Nanobody design against a WGR domain-containing protein from Agaricales

The target is a WGR domain-containing protein from the fungal order Agaricales, and the sequence used may be just one domain of it. The site is mostly helical and mixes aromatic and aliphatic side chains with charged and polar ones.

Target sequence: MSSTKRSTKSGPKSRYQIIKDGWGSRTNFQYSYGLKMTPEDIEEGNRILEAFEEQEKLEWEEANKNK

The binder is a 126-residue nanobody (VHH) that starts as: QVQLQESGGGLVMTGGSLRLSCAVSGRFFNLYTVAWFRQAPGKEREFVSGMLIVIEKTYSADSVKDRFTISRDKTKNTVYLQMNSLKPEDTAVYYCAAARLSPKAFLREPEDFDYWGQGTQVTVSS

Modelled complex:
Amino acid sequence: MSSTKRSTKSGPKSRYQIIKDGWGSRTNFQYSYGLKMTPEDIEEGNRILEAFEEQEKLEWEEANKNK
Amino acid sequence: QVQLQESGGGLVMTGGSLRLSCAVSGRFFNLYTVAWFRQAPGKEREFVSGMLIVIEKTYSADSVKDRFTISRDKTKNTVYLQMNSLKPEDTAVYYCAAARLSPKAFLREPEDFDYWGQGTQVTVSS
């Protein structure tokens, strides 16, 4: 895999990419935040991942503004 | 981009309580971890308590977890530190700080935080 680039023209990182890059797996993601794999905690994890997705989107948009 | 303003510091007797406030200006409050640090004279800045805003998940240093509680206002971008059973060793300048989301959960190191308030003095007398 090439170097990490948040500002590529291919778009912001997907949820899958965010999880893989940061933790390797959904289970590792959950554990790092003290969350279990129960339905309730998966929903809580989804709220965190939505925030990561919004951050990725904003960073991508900022990096691609100068054209 | 984000500005932080602490308030609520002051002088209090041992065993007393104080509530500190941190007003966070700027957009995208949900994308931050907000934490309290403190610095006593001659010592390094140390982590006190933090909150991952998006889910209001909180975490605290072991030395204060039974006495200090971090919370937030439901209607505005304000984070609180409720300090109970205060001791002289709690005397310090208290800072609030903010960091964007990162894969490192539960940020505790000063270098992890990009935005800092000016600090508010808390003095606990005998």

Both chains are numbered sequentially, with no antibody numbering scheme. All structures here are predicted, and the binding outcomes are computed from them rather than measured.

At the start, the binder's CDR1 lies against target A51, E54, Q55 and L58, and its CDR2 against target Y33, E44, I48 and A51. CDR3 reaches target G22, W23, Y33, A51, F52 and Q55. Each trial edits the binder and is compared with the parent sequence, meaning the best design so far.

Trial 1. With T33Y+I55V, binding to the target would probably be improved. In CDR1, binder T33 has no lasting contact, whereas the longer tyrosine hydrogen-bonds to target Y33. In CDR2, valine covers target E44 and I48 as isoleucine did. Elsewhere, binder K57 gains a salt bridge with target E44, A105 settles against target S32, and R100 gives up its hydrogen bond to target Q55. Neither edit can be credited alone, and both are carried forward.

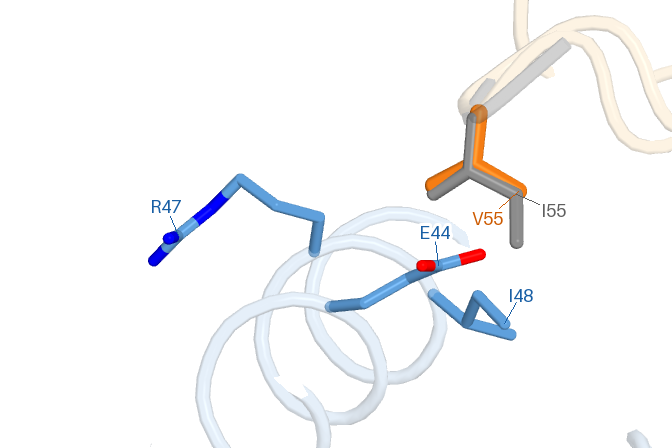
I55V beside target E44, R47 and I48, with the old side chain in gray, the new one in orange and the target's residues in blue. The close-ups each come from a single predicted structure, whose polar contacts are dashed; the text follows the consensus of the predictions, so the two can differ.

Trial 2. The predicted outcome of K57A+R100N is a large loss of binding. In the parent sequence, binder K57 in CDR2 forms a salt bridge with target E44, and R100 in CDR3 forms one with target E59. Alanine loses touch with the target, and asparagine only grazes target Q55. Removing positive charges that face glutamates is the likely cost, though each edit's share is unknown.

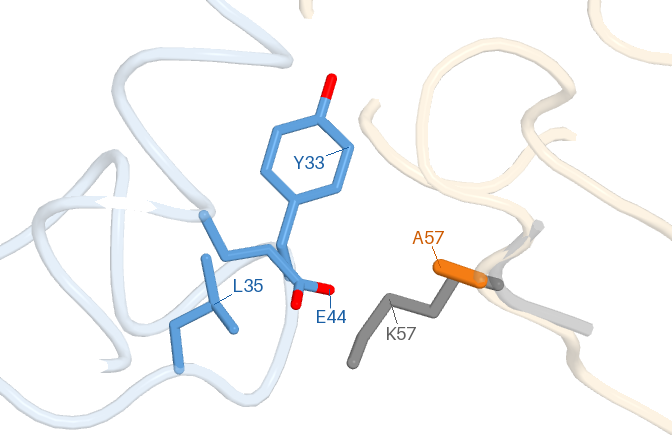
K57A with target Y33, L35 and E44.

Trial 3. The R100Y variant is modelled to bind much less strongly than the parent sequence. Tyrosine rests against target Q55 but cannot replace the salt bridge to target E59, and binder F106 loses its contact with target Y33. With K57 still present, this shows that position 100 matters in its own right, probably for arginine's charge and reach.

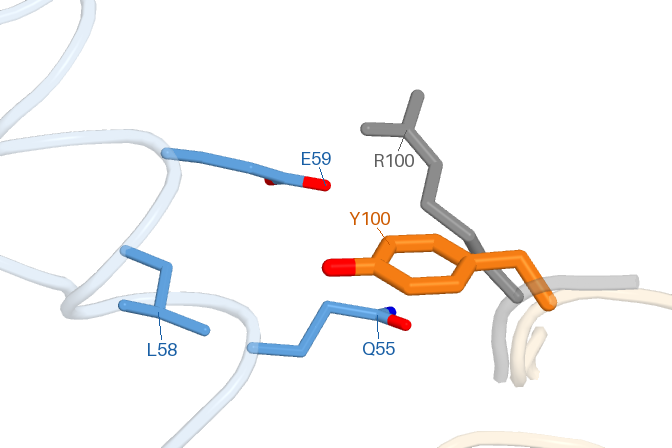
R100Y with target Q55, L58 and E59.

Trial 4. From the prediction, it seems that the F28N variant binds more strongly than the parent sequence. In CDR1, binder F28 lies against target L58, which the smaller, polar asparagine merely brushes. That hydrophobic contact appears dispensable, although losing it does not explain the gain. F28N joins the parent sequence.

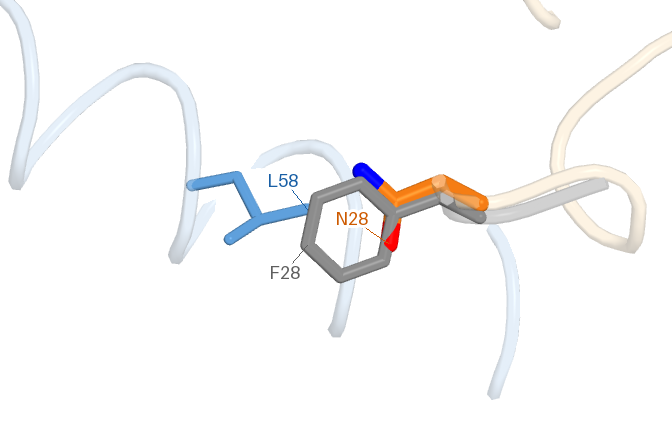
F28N next to target L58.

Trial 5. E56D+A105P is expected to leave affinity about intact. Binder position 56 in CDR2 makes no sustained contact with either acidic side chain. In CDR3, proline sits against target S32 and Y33 just as alanine does. The hydrogen bond between binder Y33 and target Y33 disappears at no evident cost. Neither edit is kept.

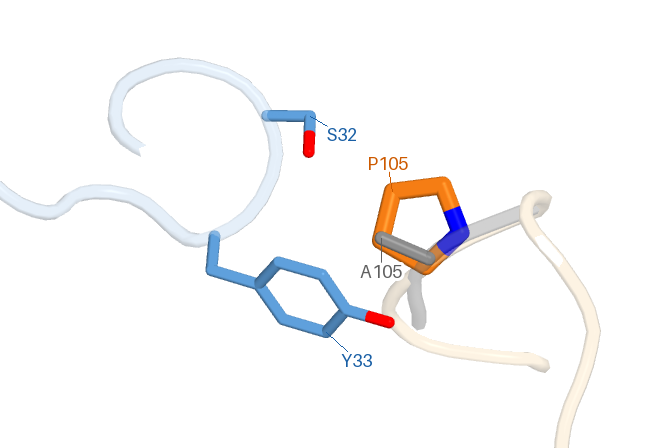
A105P, from the paired edit, with target S32 and Y33.

Trial 6. With A105P alone, binding holds steady, per the model. Proline again keeps the contacts with target S32 and Y33, and the hydrogen bond between the tyrosines again goes. A compact ring seems to fit here as well as a methyl group, and the match with trial 5 suggests that E56D does little. The parent sequence keeps A105.

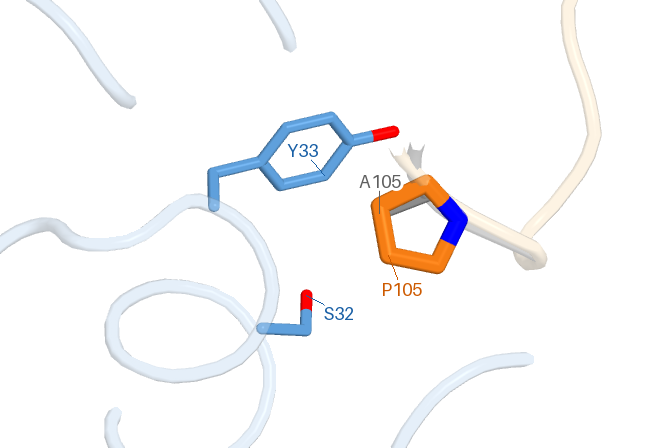
A105P as a single edit, with target S32 and Y33.

Trial 7. If S102N were made, binding would probably be much the same. Serine and asparagine at this CDR3 position both just skim target Y33 and F52. Exchanging one small polar side chain for another adds no real contact, and the edit is not kept.

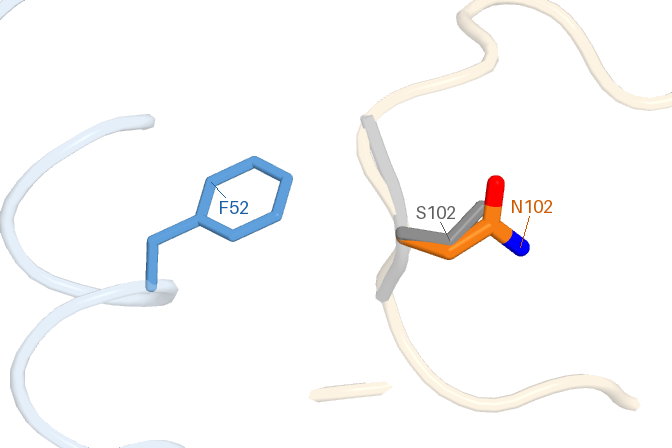
S102N near target F52.

Trial 8. The computed outcome of L107P is a gain in binding. Neither leucine nor proline at this CDR3 position holds a contact with the target, and the hydrogen bond from binder Y33 to target Y33 is lost, so the contacts do not account for the gain. Proline restricts the backbone and may steady the loop in a useful shape. L107P is carried forward.

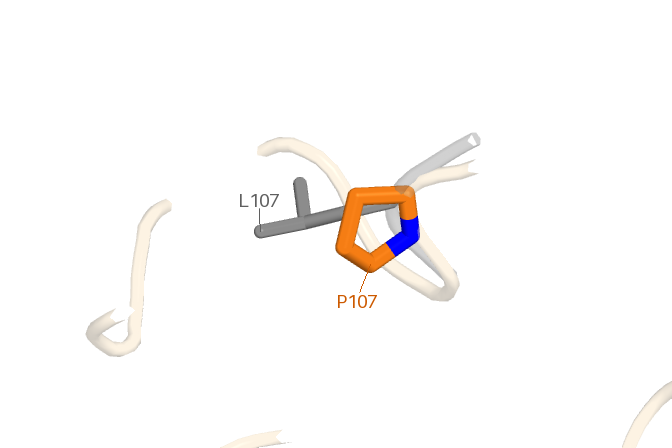
L107P, with no target residue close enough to be drawn.

Trial 9. The L101P variant is predicted to bind far less strongly than the parent sequence. Binder L101 in CDR3 lays its side chain against target A51 and F52 while its backbone hydrogen-bonds to target Q55. With proline, the binder cannot be placed reliably on the target. Proline lacks both leucine's reach and a backbone NH, and either could matter. L101 stays.

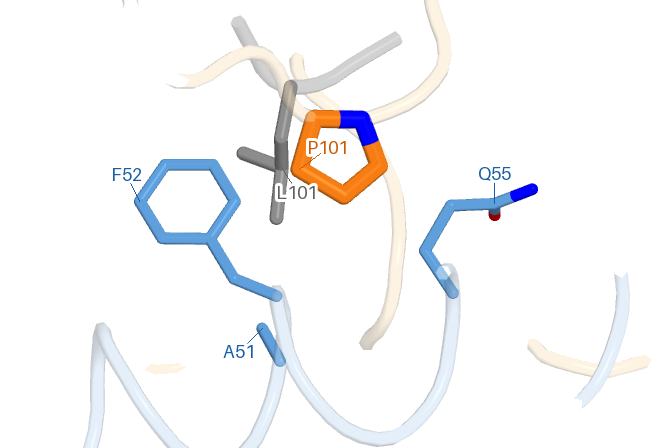
L101P with target A51, F52 and Q55.

Trial 10. In the model, the Y33E variant seems to bind about as strongly as the parent sequence. By now binder Y33 only brushes target Y33, and glutamate makes no persistent contact. The tyrosine therefore appears to add little directly in this background. The edit is not adopted.

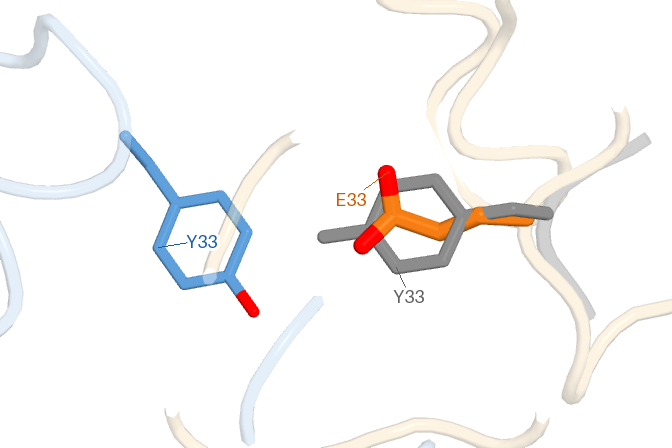
Binder edit Y33E near target Y33.

Trial 11. L31V+A105Y is expected to lower affinity sharply. Binder L31 in CDR1 spans target A51, E54 and Q55, and the shorter valine no longer reaches A51. Tyrosine at 105 still meets target S32 and Y33, and binder Y33 regains its hydrogen bond to target Y33. Lost hydrophobic contact at 31, excess bulk at 105, or both could be responsible. Both edits are dropped.

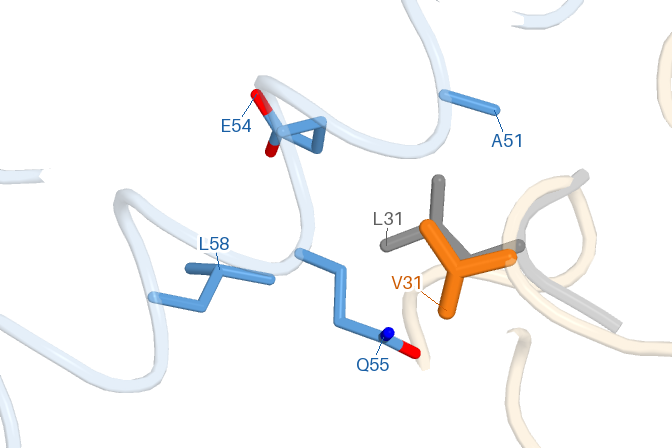
L31V with target A51, E54, Q55 and L58.

Trial 12. With Y33R, modelled binding drops steeply. Arginine gives up the faint contact with target Y33 and finds no stable partner, while binder R100 gains a hydrogen bond to target Q55. The contacts do not explain the drop, since glutamate also lacks a partner here and is tolerated. The parent sequence keeps its tyrosine.

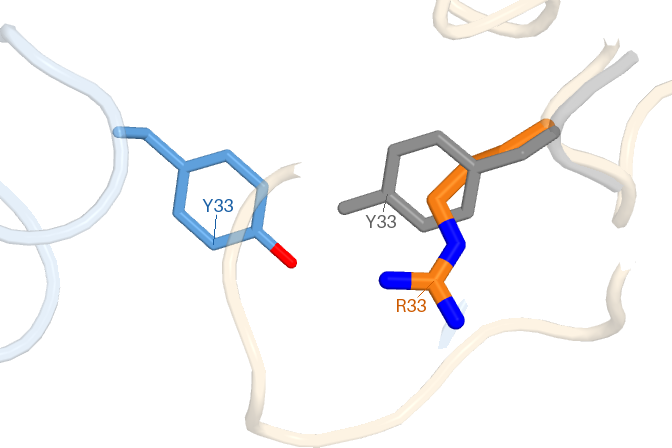
Binder edit Y33R near target Y33.

Trial 13. If F106Y were made, binding would probably be essentially unchanged. Both rings at this CDR3 position lie against target Y33, and tyrosine adds a hydrogen bond to that residue's backbone. The bond brings no clear gain, perhaps because it only replaces bonds to water. F106 stays.

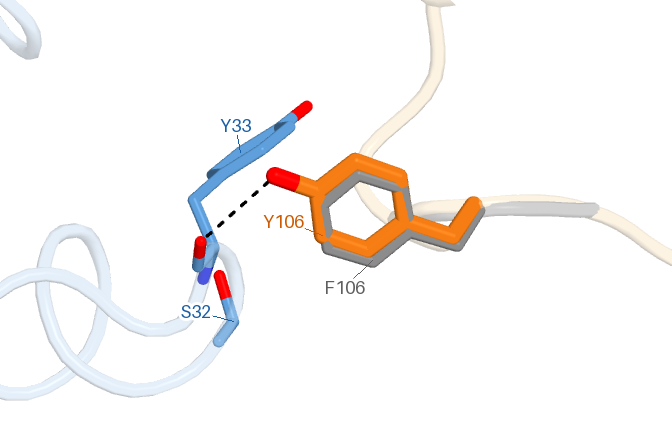
F106Y with target S32 and Y33.

Trial 14. The predicted outcome of P103I is no real change in binding. Isoleucine covers target G22 and W23 as proline does, although binder A105 slips away from target S32. This CDR3 position seems to accept a nonpolar side chain with or without proline's rigid ring. The edit is not kept.

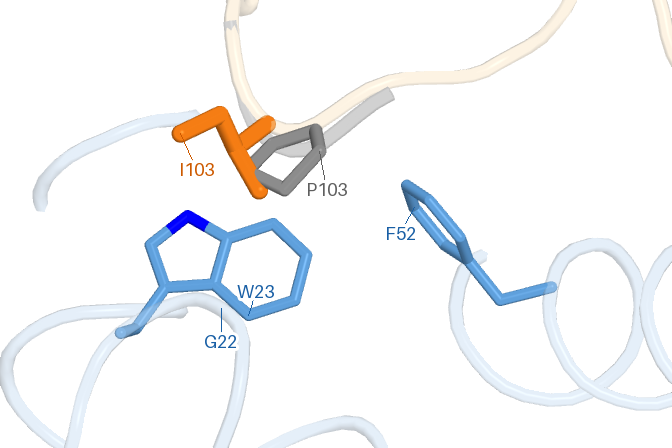
P103I with target G22, W23 and F52.

Trial 15. The L52G+L101I variant is computed to bind much less strongly than the parent sequence. Isoleucine at 101 preserves the contacts with target A51 and F52 and the backbone hydrogen bond to Q55. Glycine at 52 abandons target Y33 and I48, and the rest of CDR2 changes too: binder V54 loses target I48, V55 trades target E44 for Y33, and the K57 salt bridge breaks. This points toward L52G, but neither edit is tested alone, and neither is kept.

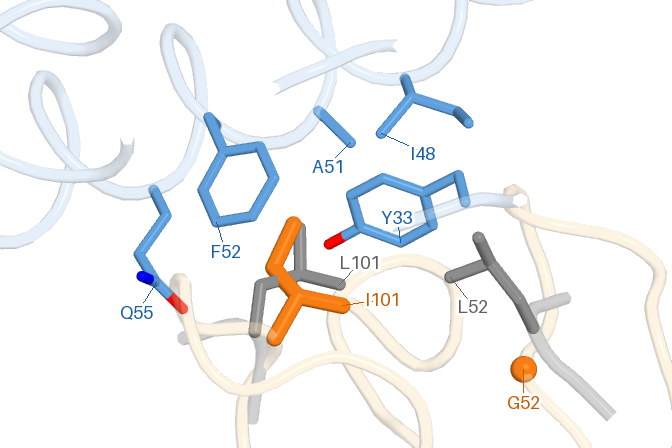
L52G+L101I with target Y33, I48, A51, F52 and Q55.

Trial 16. It seems from the prediction that the L101R variant binds far less strongly than the parent sequence. Leucine's contacts with target A51, F52 and Q55 give way to a complex with no dependable arrangement. Arginine has a backbone NH, unlike proline, so the two results together suggest that leucine's hydrophobic fit matters. A charged group likely suits this patch poorly, and L101 stays.

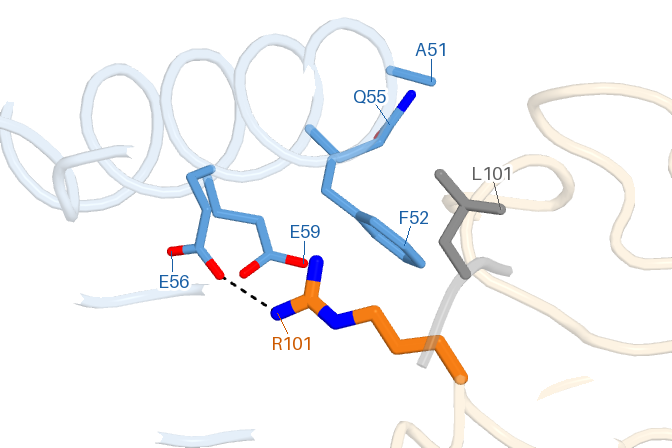
L101R with target A51, F52, Q55, E56 and E59.

Trial 17. A105L is expected to lower affinity. Leucine touches target S32 and Y33, the same residues as alanine, so the contacts alone give no reason. Because compact proline is tolerated, limited room is a reasonable inference. It also fits the loss with tyrosine in trial 11, without clearing L31V. A105 stays.

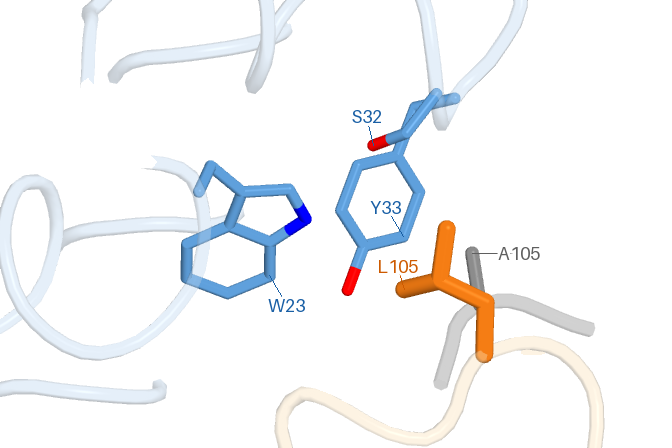
A105L with target W23, S32 and Y33.

Trial 18. With L101R+P103R, binding falls heavily, per the model. Charged side chains replace the nonpolar ones that cover target A51 and F52 and target G22 and W23, and no trustworthy binding arrangement emerges. L101R does this on its own, so the pair says little about P103R. Neither edit is kept.

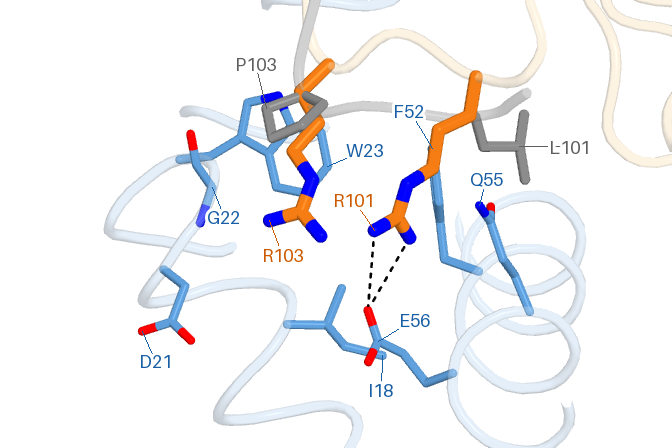
L101R+P103R with target G22, W23, F52 and Q55 among the surrounding residues.

Trial 19. With L31A+F106P, binding would probably be severely compromised. Alanine cuts back the binder side chain that spans target A51, E54 and Q55, and proline removes the aromatic ring that meets target Y33. The binder's position on the target becomes uncertain. Both edits shrink hydrophobic contacts, but their effects cannot be separated, and both are dropped.

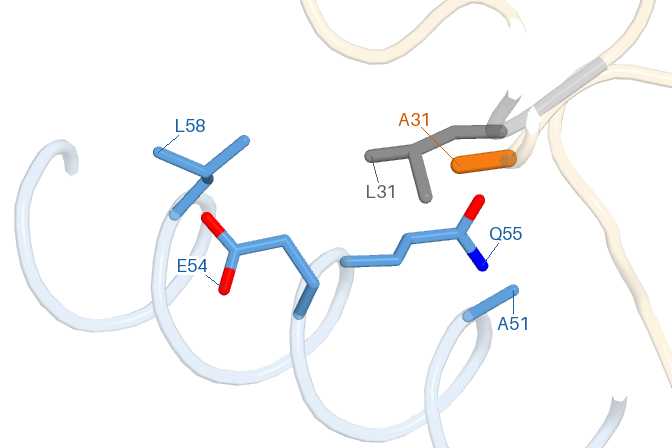
L31A with target A51, E54, Q55 and L58.

The best design overall is the one from trial 8, carrying F28N+T33Y+I55V+L107P. It is predicted to bind far better than the starting design, and its interface is modelled with confidence.

Final sequence: QVQLQESGGGLVMTGGSLRLSCAVSGRNFNLYYVAWFRQAPGKEREFVSGMLIVVEKTYSADSVKDRFTISRDKTKNTVYLQMNSLKPEDTAVYYCAAARLSPKAFPREPEDFDYWGQGTQVTVSS

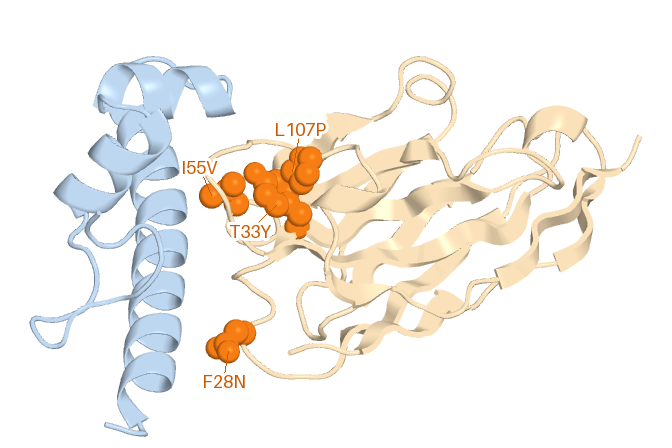
The whole final complex, with the target in pale blue, the binder in pale orange and the side chains that differ from the start as orange spheres.

For this target, the predictions favor a hydrophobic core with positive charges placed opposite its glutamates. The clearest single-edit evidence is for binder L101, which covers target A51 and F52 and hydrogen-bonds to Q55 through its backbone, and for R100, which pairs with target E59. Binder K57 pairs with target E44, L31 spans target A51, E54 and Q55, and L52 meets target Y33 and I48, with V54 and V55 also on I48. K57, L31 and L52 look worth preserving, though each is changed only alongside another edit.

In the rest of CDR3, the predictions favor a nonpolar residue at 103 against target G22 and W23, a compact one at 105 against target S32 and Y33, and an aromatic ring at 106 against target Y33. Asparagine at 28 and proline at 107 help despite making little or no contact, while the conservative changes at 56 and 102 make no real difference.

The predictions argue against proline or arginine at binder 101, loss of the charge at 100, bulk at 105, arginine at 33 and, less certainly, smaller side chains at 31 and 52. They also give little reason to chase extra hydrogen bonds to target Y33, which come and go without tracking predicted binding.